How do you grip a protein surface where greasy side chains sit right beside charged ones? A binder has to cover the first kind without stranding the second away from water. That is the problem posed by a helical face and its neighboring loops on a phasin domain-containing protein from a Candidatus Pacearchaeota archaeon.

The target sequence: MADEGTLATTAQVLLAIGQNASAAQILEANTNIWILMAESEMERAFGDNIGIVANYGSITAANKQWLATIAANRAAFHAINQNQNSWQLATSQSKLNVCNSIWTGFLSDLKNNKADIVADLGL

The starting design, an 88-residue minibinder: SLFEGLSKKERQVMLKVMSIIMEIAEKYGKLPLEILAEDPLDILRMVIEYDAEGYEGDFPTRLTEEDGEILIEAFPEIKEEYLEARNW

Co-folded model of the target and the binder:
């Protein structure tokens, strides 16, 4: 199964999920779904006309790394939220809180500085 | 599968489809994975109808005519349902 992600690689998603993930959580068919969810949420947050995935080739390496961090941790949120059985409840909730903190920080940055962020991405 | 082996154009459309799926899940109090467990054609029908309802409520549809052409090419089985939803 090929890695279908644009904003983040499977390896980046697996790193964000962390150790002791179940085989199902690391299966490429499933990680492709988690990253598609993350990418769709990011596109929606930027707005329908921005096209961060379509214009990925125009984005600088530093900005790609920032987008990869957001996308990988959001994909990890979905993977952990789908199946928490491989961790104790407190551990899985802590992982979800970290992933969500990164996501809410991203949304706050967009809310406060969207036009500047979009311009900095070259979009 | 609905999301495997996508060309670049198909992936761009399926990002919009996924965004709509996540909205539908929220509306019905479900996880997106519960919807994604359905038959792929039933998922697409759900998406097409939901997107078309936005147009009737004075929201522009998120799926453009070009997006619809790409979907029909990839999934010819939904052609009549797509055209019916968009061409009242």
């Amino acid at each position: 199964m090929a890695d279908e992600g644009t904003l983040a690689t499977t390896a980046q998603v697996l790193l964000a999920i962390g150790q002791n993930a179940s085989a199902a959580q690391i299966l490429e068919a499933n990680t492709n779904i988690w990253i598609l969810m993350a990418e769709s949420e990011m596109e929606r947050a930027f707005g329908d006309n921005i096209g961060i995935v379509a214009n990925y080739g125009s984005i600088t390496a530093a900005n790609k790394q920032w987008l990869a961090t957001i996308a990988a941790n959001r994909a990890a949120f979905h993977a952990i939220n789908q199946n928490q059985n491989s961790w104790q409840l407190a551990t899985s909730q802590s992982k979800l809180n970290v992933c969500n903190s990164i996501w809410t920080g991203f949304l706050s940055d967009l809310k406060n500085n969207k036009a500047d962020i979009v311009a900095d991405l070259g979009l | 599968s609905l999301f495997e082996g996508l060309s670049k154009k198909e992936r761009q459309v399926m990002l919009k489809v996924m965004s709509i799926i996540m909205e539908i899940a929220e509306k019905y109090g479900k996880l997106p994975l519960e919807i994604l467990a359905e038959d792929p054609l039933d998922i697409l029908r759900m998406v097409i109808e939901y997107d078309a309802e936005g147009y009737e409520g004075d929201f522009p549809t998120r799926l453009t005519e070009e997006d619809g052409e790409i979907l029909i090419e990839a999934f010819p089985e939904i052609k009549e349902e797509y055209l019916e939803a968009r061409n009242w």

Every structure and binding effect here is computed, not measured. Each step makes swaps in the binder and compares the variant with the incumbent, the best design so far.

## Step 1: E4L and M22Q

The binder's E4, in its opening loop, touches target M1, while M22, on helix 1, rests against target M37 and E41. Is predicted binding increased, decreased or unchanged by E4L with M22Q?

Result: Decreased.

No reliable pose emerges. Polar glutamine may be a poorer neighbor for target M37, though either swap could be responsible.

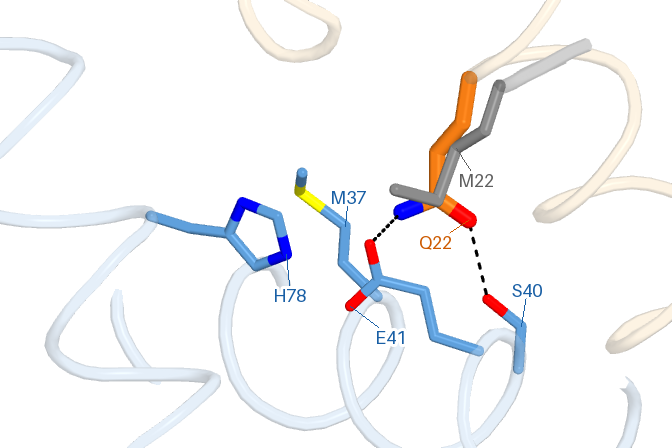
M22Q near target M37 and E41, with the old side chain gray, the new one orange and target residues blue. Dashes in these pictures mark polar contacts in a single prediction; only those that persist from model to model count as bonds in the text.

## Step 2: L15K and M18F

On helix 1, L15 contacts target L36, E39, S40 and V53, and M18 contacts target L36, M37 and S40. Is modelled binding lower or higher after L15K and M18F?

Result: Much lower.

The variant cannot be placed with confidence. A charge and a rigid ring both seem awkward fits for this partly greasy patch.

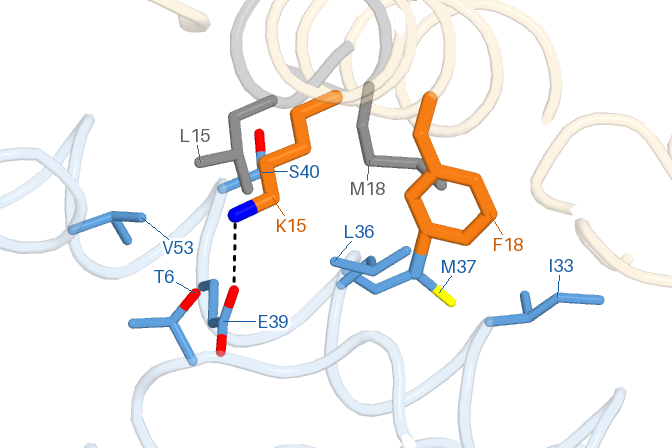
L15K and M18F beside target L36, M37, S40 and V53.

## Step 3: S19F and M22D

Binder S19 only grazes target S40 and R44, one helical turn from where M22 meets target M37 and E41. Are S19F and M22D expected to enhance or reduce affinity?

Result: Expected to reduce it sharply.

The docking is uncertain. Aspartate could be repelled by target E41, and phenylalanine may need more room than position 19 offers.

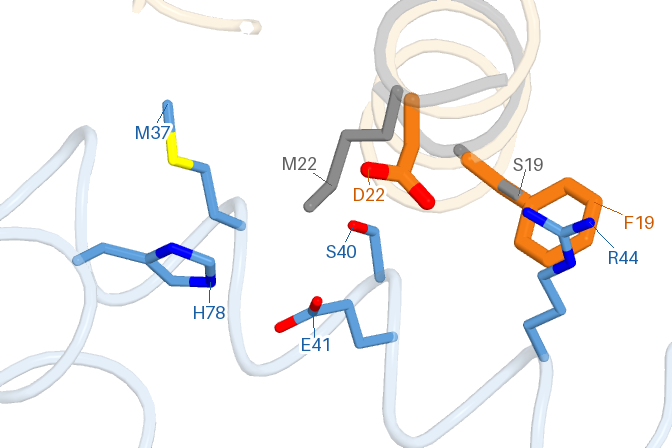
S19F and M22D, laid onto the incumbent's pose, near target M37, S40, E41 and R44.

## Step 4: R11Q and E23R

Binder R11 forms a salt bridge with target E39 and hydrogen-bonds to the backbone of target E4. Binder E23 pairs with target R44. If we introduce R11Q and E23R, should we expect improvement?

Result: No, expect a steep decline.

No dependable complex is predicted. The likely trouble is electrostatic: one swap removes the charge facing E39, and the other sets arginine against arginine.

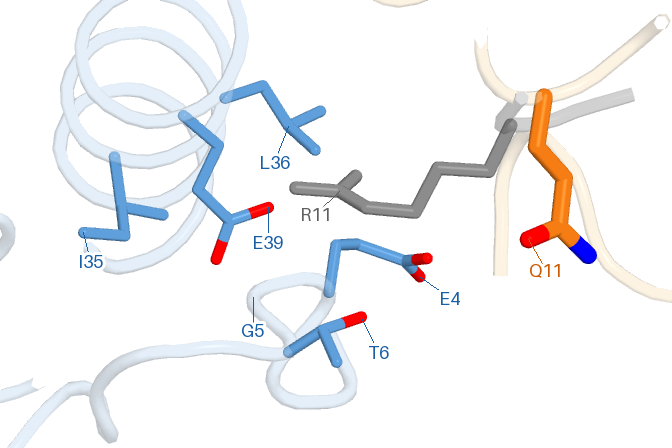
R11Q near target E4 and E39.

## Step 5: Q12K and I72A

Binder Q12 leans on target A54, while I72, on helix 4, makes no lasting target contact. Would a Q12K, I72A variant beat the incumbent in predicted binding?

Result: Probably not; it falls short.

Its placement is unresolved, and the contacts don't explain the loss. Trimming I72 could conceivably loosen the binder's own fold.

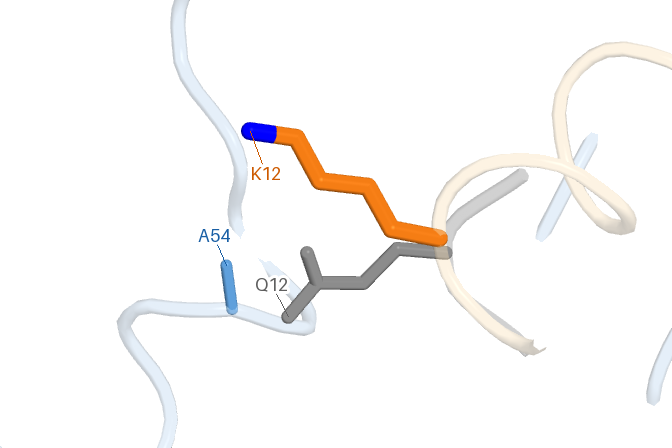
Q12K beside target A54.

## Step 6: E4A and M22R

Binder E4 still touches target M1, and M22 still lies against target M37 and E41. Do E4A and M22R improve or worsen predicted binding?

Result: They worsen it considerably.

Arginine might have paired with E41, but no convincing pose appears. With glutamine, aspartate and arginine all in losing variants, position 22 probably prefers a nonpolar side chain, although each came with a second swap.

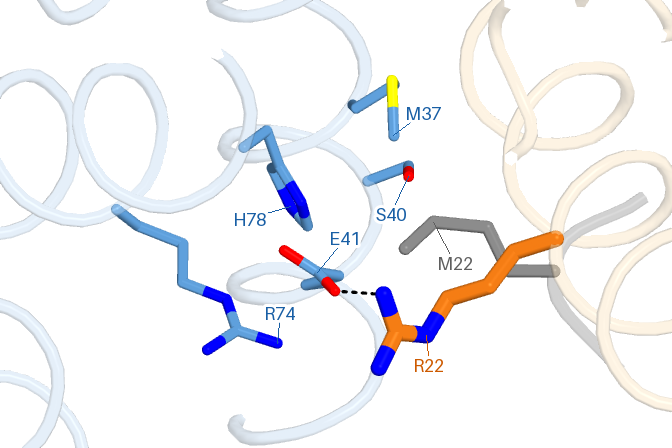
M22R near target M37 and E41.

## Step 7: S19G and T61N

Binder S19 brushes target S40 and R44, and T61 sits in a loop without a steady partner on the target. How should we classify predicted binding after S19G and T61N: increased, decreased or unchanged?

Result: Increased. Both swaps enter the incumbent.

G19 and L15 each gain a backbone hydrogen bond to target S40. Binder K16 now reaches target D48, and M18 reaches target I33. Losing the serine side chain may let helix 1 settle closer. N61 has no steady target contact, but its share of the gain is untested.

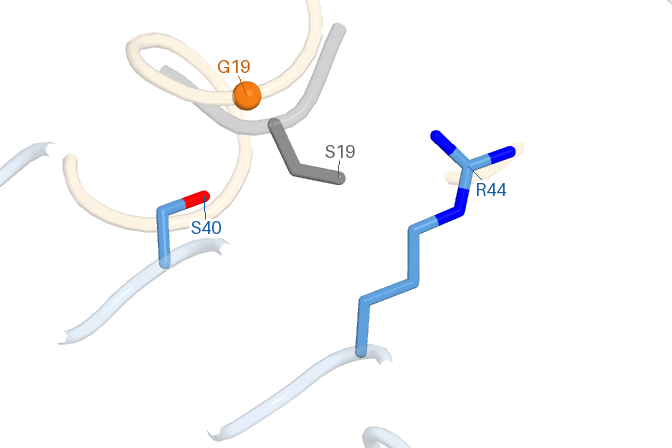
S19G beside target S40 and R44.

## Step 8: F3Y and L15F

The binder's F3 rests on target L36. L15 touches target L36 and V53, and its backbone bonds to target S40. Is computed binding lower or higher with F3Y and L15F?

Result: Far lower.

The model finds no trustworthy arrangement. A ring at 15 may prop the helix away from S40, or tyrosine's hydroxyl may be unwelcome beside L36.

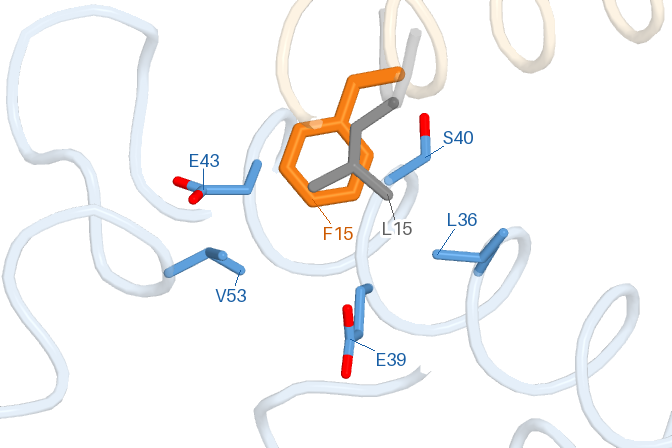
L15F among target L36, E39, S40 and V53.

## Step 9: Q12F and L15F

Binder Q12 contacts target A54, a turn from where L15 meets target L36, S40 and V53. Should Q12F with L15F be affinity-enhancing or affinity-reducing?

Result: Expected to be strongly reducing.

The binding mode is again unclear. L15F is common to two large losses, which points to crowding at 15 without clearing either partner swap.

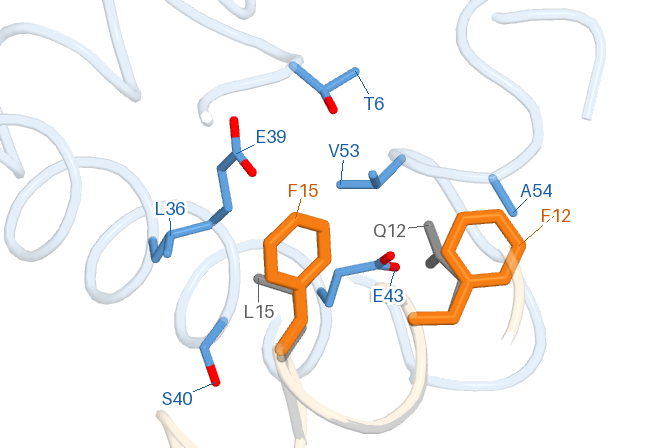
Q12F and L15F, overlaid on the incumbent's pose, near target S40, V53 and A54.

## Step 10: P32V and L36M

On helix 2, binder P32 touches target M37, and the binder's own L36 just skims target I33. Should we expect P32V and L36M to improve the binder?

Result: Yes, improvement is expected, and both are carried forward.

V32 keeps the M37 contact, and M36 now nestles against target I33, perhaps because methionine is longer and more flexible. Binder S1 gains a hydrogen bond to target E4, and L33 reaches target N30. In exchange, binder L15 loses target L36, M18 loses I33, and L33 loses Q82. The credit belongs to the pair.

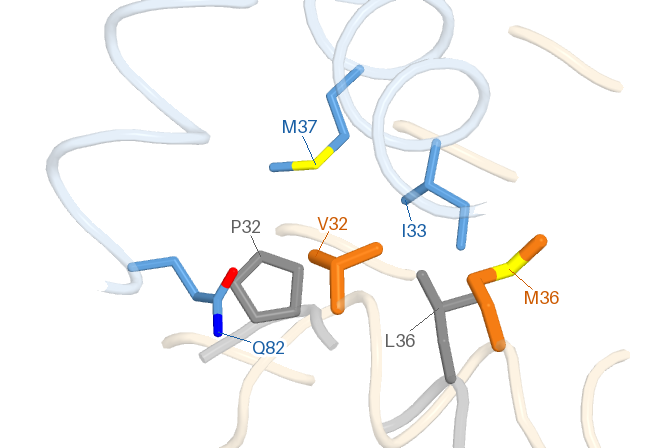
P32V and L36M against target I33 and M37.

## Step 11: K8W and K16S

Binder K8 makes only glancing contact with target A54, while K16 forms a salt bridge with target D48. Is a K8W, K16S variant predicted to outdo the incumbent?

Result: Probably not; it falls far short.

No pose is well supported. Serine cannot replace the charge pairing with D48, and tryptophan may be too large beside A54.

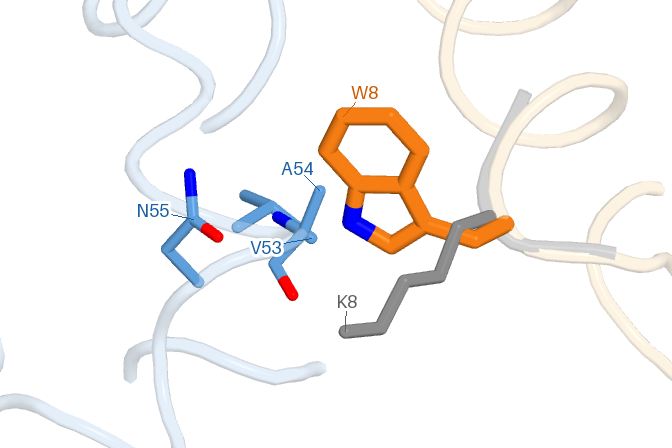
K8W, superimposed on the incumbent's pose, near target V53, A54 and N55.

## Step 12: G19E and N61E

The backbone of binder G19 bonds to target S40, and N61 now lightly brushes target R44. Does predicted binding improve or worsen with G19E and N61E?

Result: It worsens.

E19 keeps the backbone bond and even adds a salt bridge to target R44, while E61 has no steady target contact. These contacts don't account for the decline. Fitting a charged side chain here may cost more than the bridge repays.

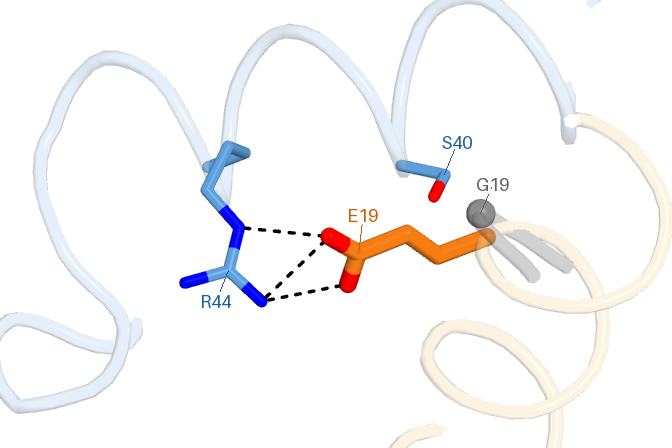
G19E beside target S40 and R44.

## Step 13: M18Q and M22Q

Binder M18 and M22 flank target M37, with M18 also touching target L36 and S40, and M22 touching target E41. Do M18Q and M22Q leave predicted binding increased, decreased or unchanged?

Result: Greatly decreased.

No firm pose results. Glutamine is close to methionine in size, so the loss suggests that nonpolar character matters around M37.

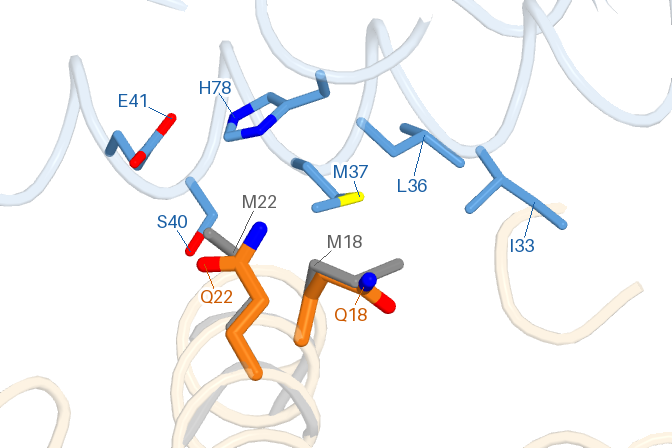
M18Q and M22Q, set onto the incumbent's pose, near target L36, M37, S40 and E41.

## Step 14: K8P and R11K

Binder K8 scarcely reaches target A54. R11 pairs with target E39 and hydrogen-bonds to target T6 and the backbone of target E4. Is predicted binding lower or higher after K8P and R11K?

Result: Higher. The incumbent takes both swaps.

P8 sits against A54, while K11 keeps all three polar interactions and adds contact with target V53. Proline is well tolerated at the start of a helix, and lysine's slimmer tip may fit more neatly. Either could drive the gain.

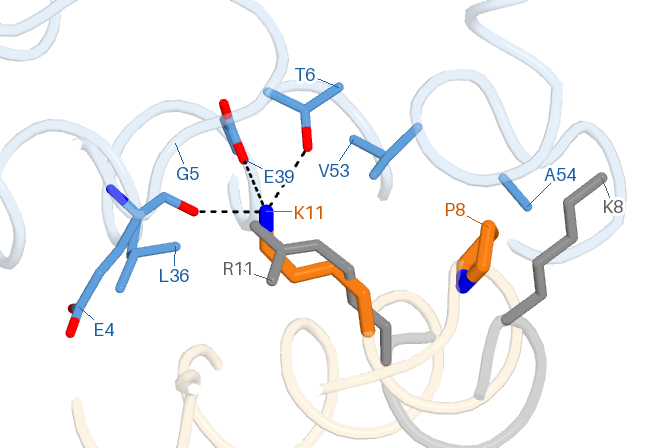
K8P and R11K near target E4, T6, E39, V53 and A54.

## Step 15: L15I and L33Q

Binder L15 now contacts target E39, S40, E43 and V53. On helix 2, L33 lies against target N30, I33 and W34. Are L15I and L33Q expected to enhance or reduce affinity?

Result: Expected to do neither, so the incumbent stays.

I15 keeps most of leucine's contacts, including the backbone bond to S40. Q33 loses N30 and W34 but hydrogen-bonds to target Q82. Binder Q12 shifts toward target E43 and G51, F3 picks up target E4, and both Q12 and K16 let go of target D48. Gains and losses seem to cancel.

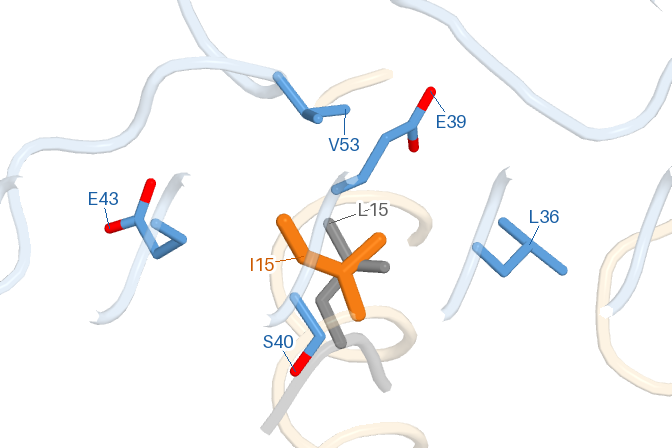
L15I among target E39, S40, E43 and V53.

## Step 16: K11M and L33F

Binder K11 engages target E4, T6, E39 and V53, and L33 touches target N30, I33 and W34. With K11M and L33F, should we expect a better binder?

Result: No, expect a large decline.

The complex cannot be modelled with confidence. Methionine lacks the charge that E39 pairs with, echoing R11Q, though a bulkier residue at 33 may also hurt.

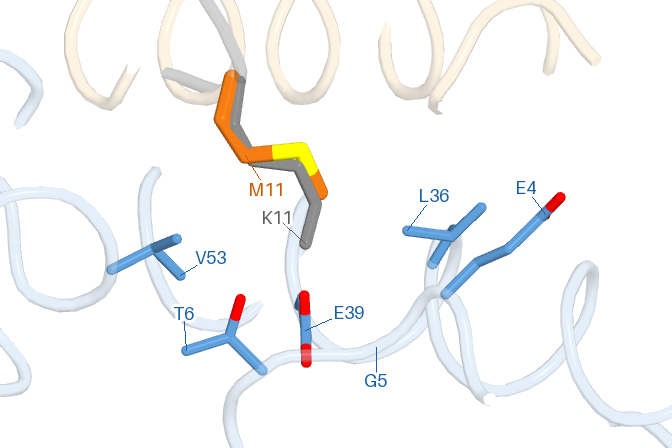
K11M, mapped onto the incumbent's pose, near target E4, T6, E39 and V53.

## What this target wants

The best design comes from step 14 and carries K8P, R11K, S19G, P32V, L36M and T61N. It is predicted to bind far better than the start, with a confidently modelled interface.

Its sequence: SLFEGLSPKEKQVMLKVMGIIMEIAEKYGKLVLEIMAEDPLDILRMVIEYDAEGYEGDFPNRLTEEDGEILIEAFPEIKEEYLEARNW

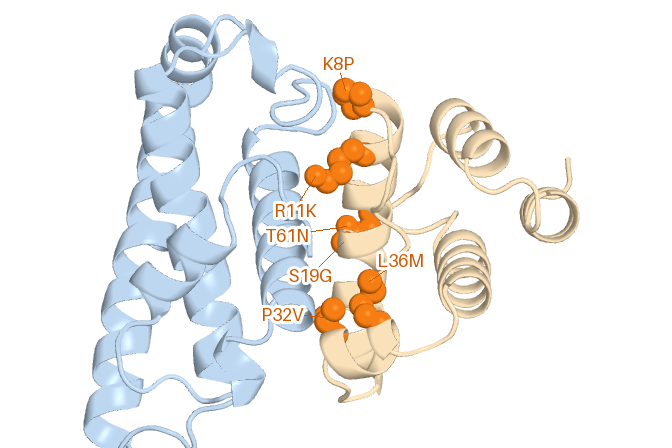
The final complex, with the target pale blue, the binder pale orange and side chains that differ from the start as orange spheres.

Swaps always came in pairs, so these preferences are inferences. Helix 1 carries most of the interface. There the predictions favor a positive charge at binder 11 for target E39, a leucine-sized aliphatic residue at 15 beside target V53, and methionines at 18 and 22 around target M37. They favor glycine at 19, close to target S40, and compact proline at 8 against target A54, with Q12 and K16 retained near target D48.

On helix 2, the predictions favor V32 and M36 together, covering target M37 and I33, while position 33 appears to accept leucine or glutamine. They disfavor aromatic rings at binder 8, 12, 15, 18 and 19, polar replacements for the helix 1 methionines, a charge at 15 or 19, and loss of the charge at 11.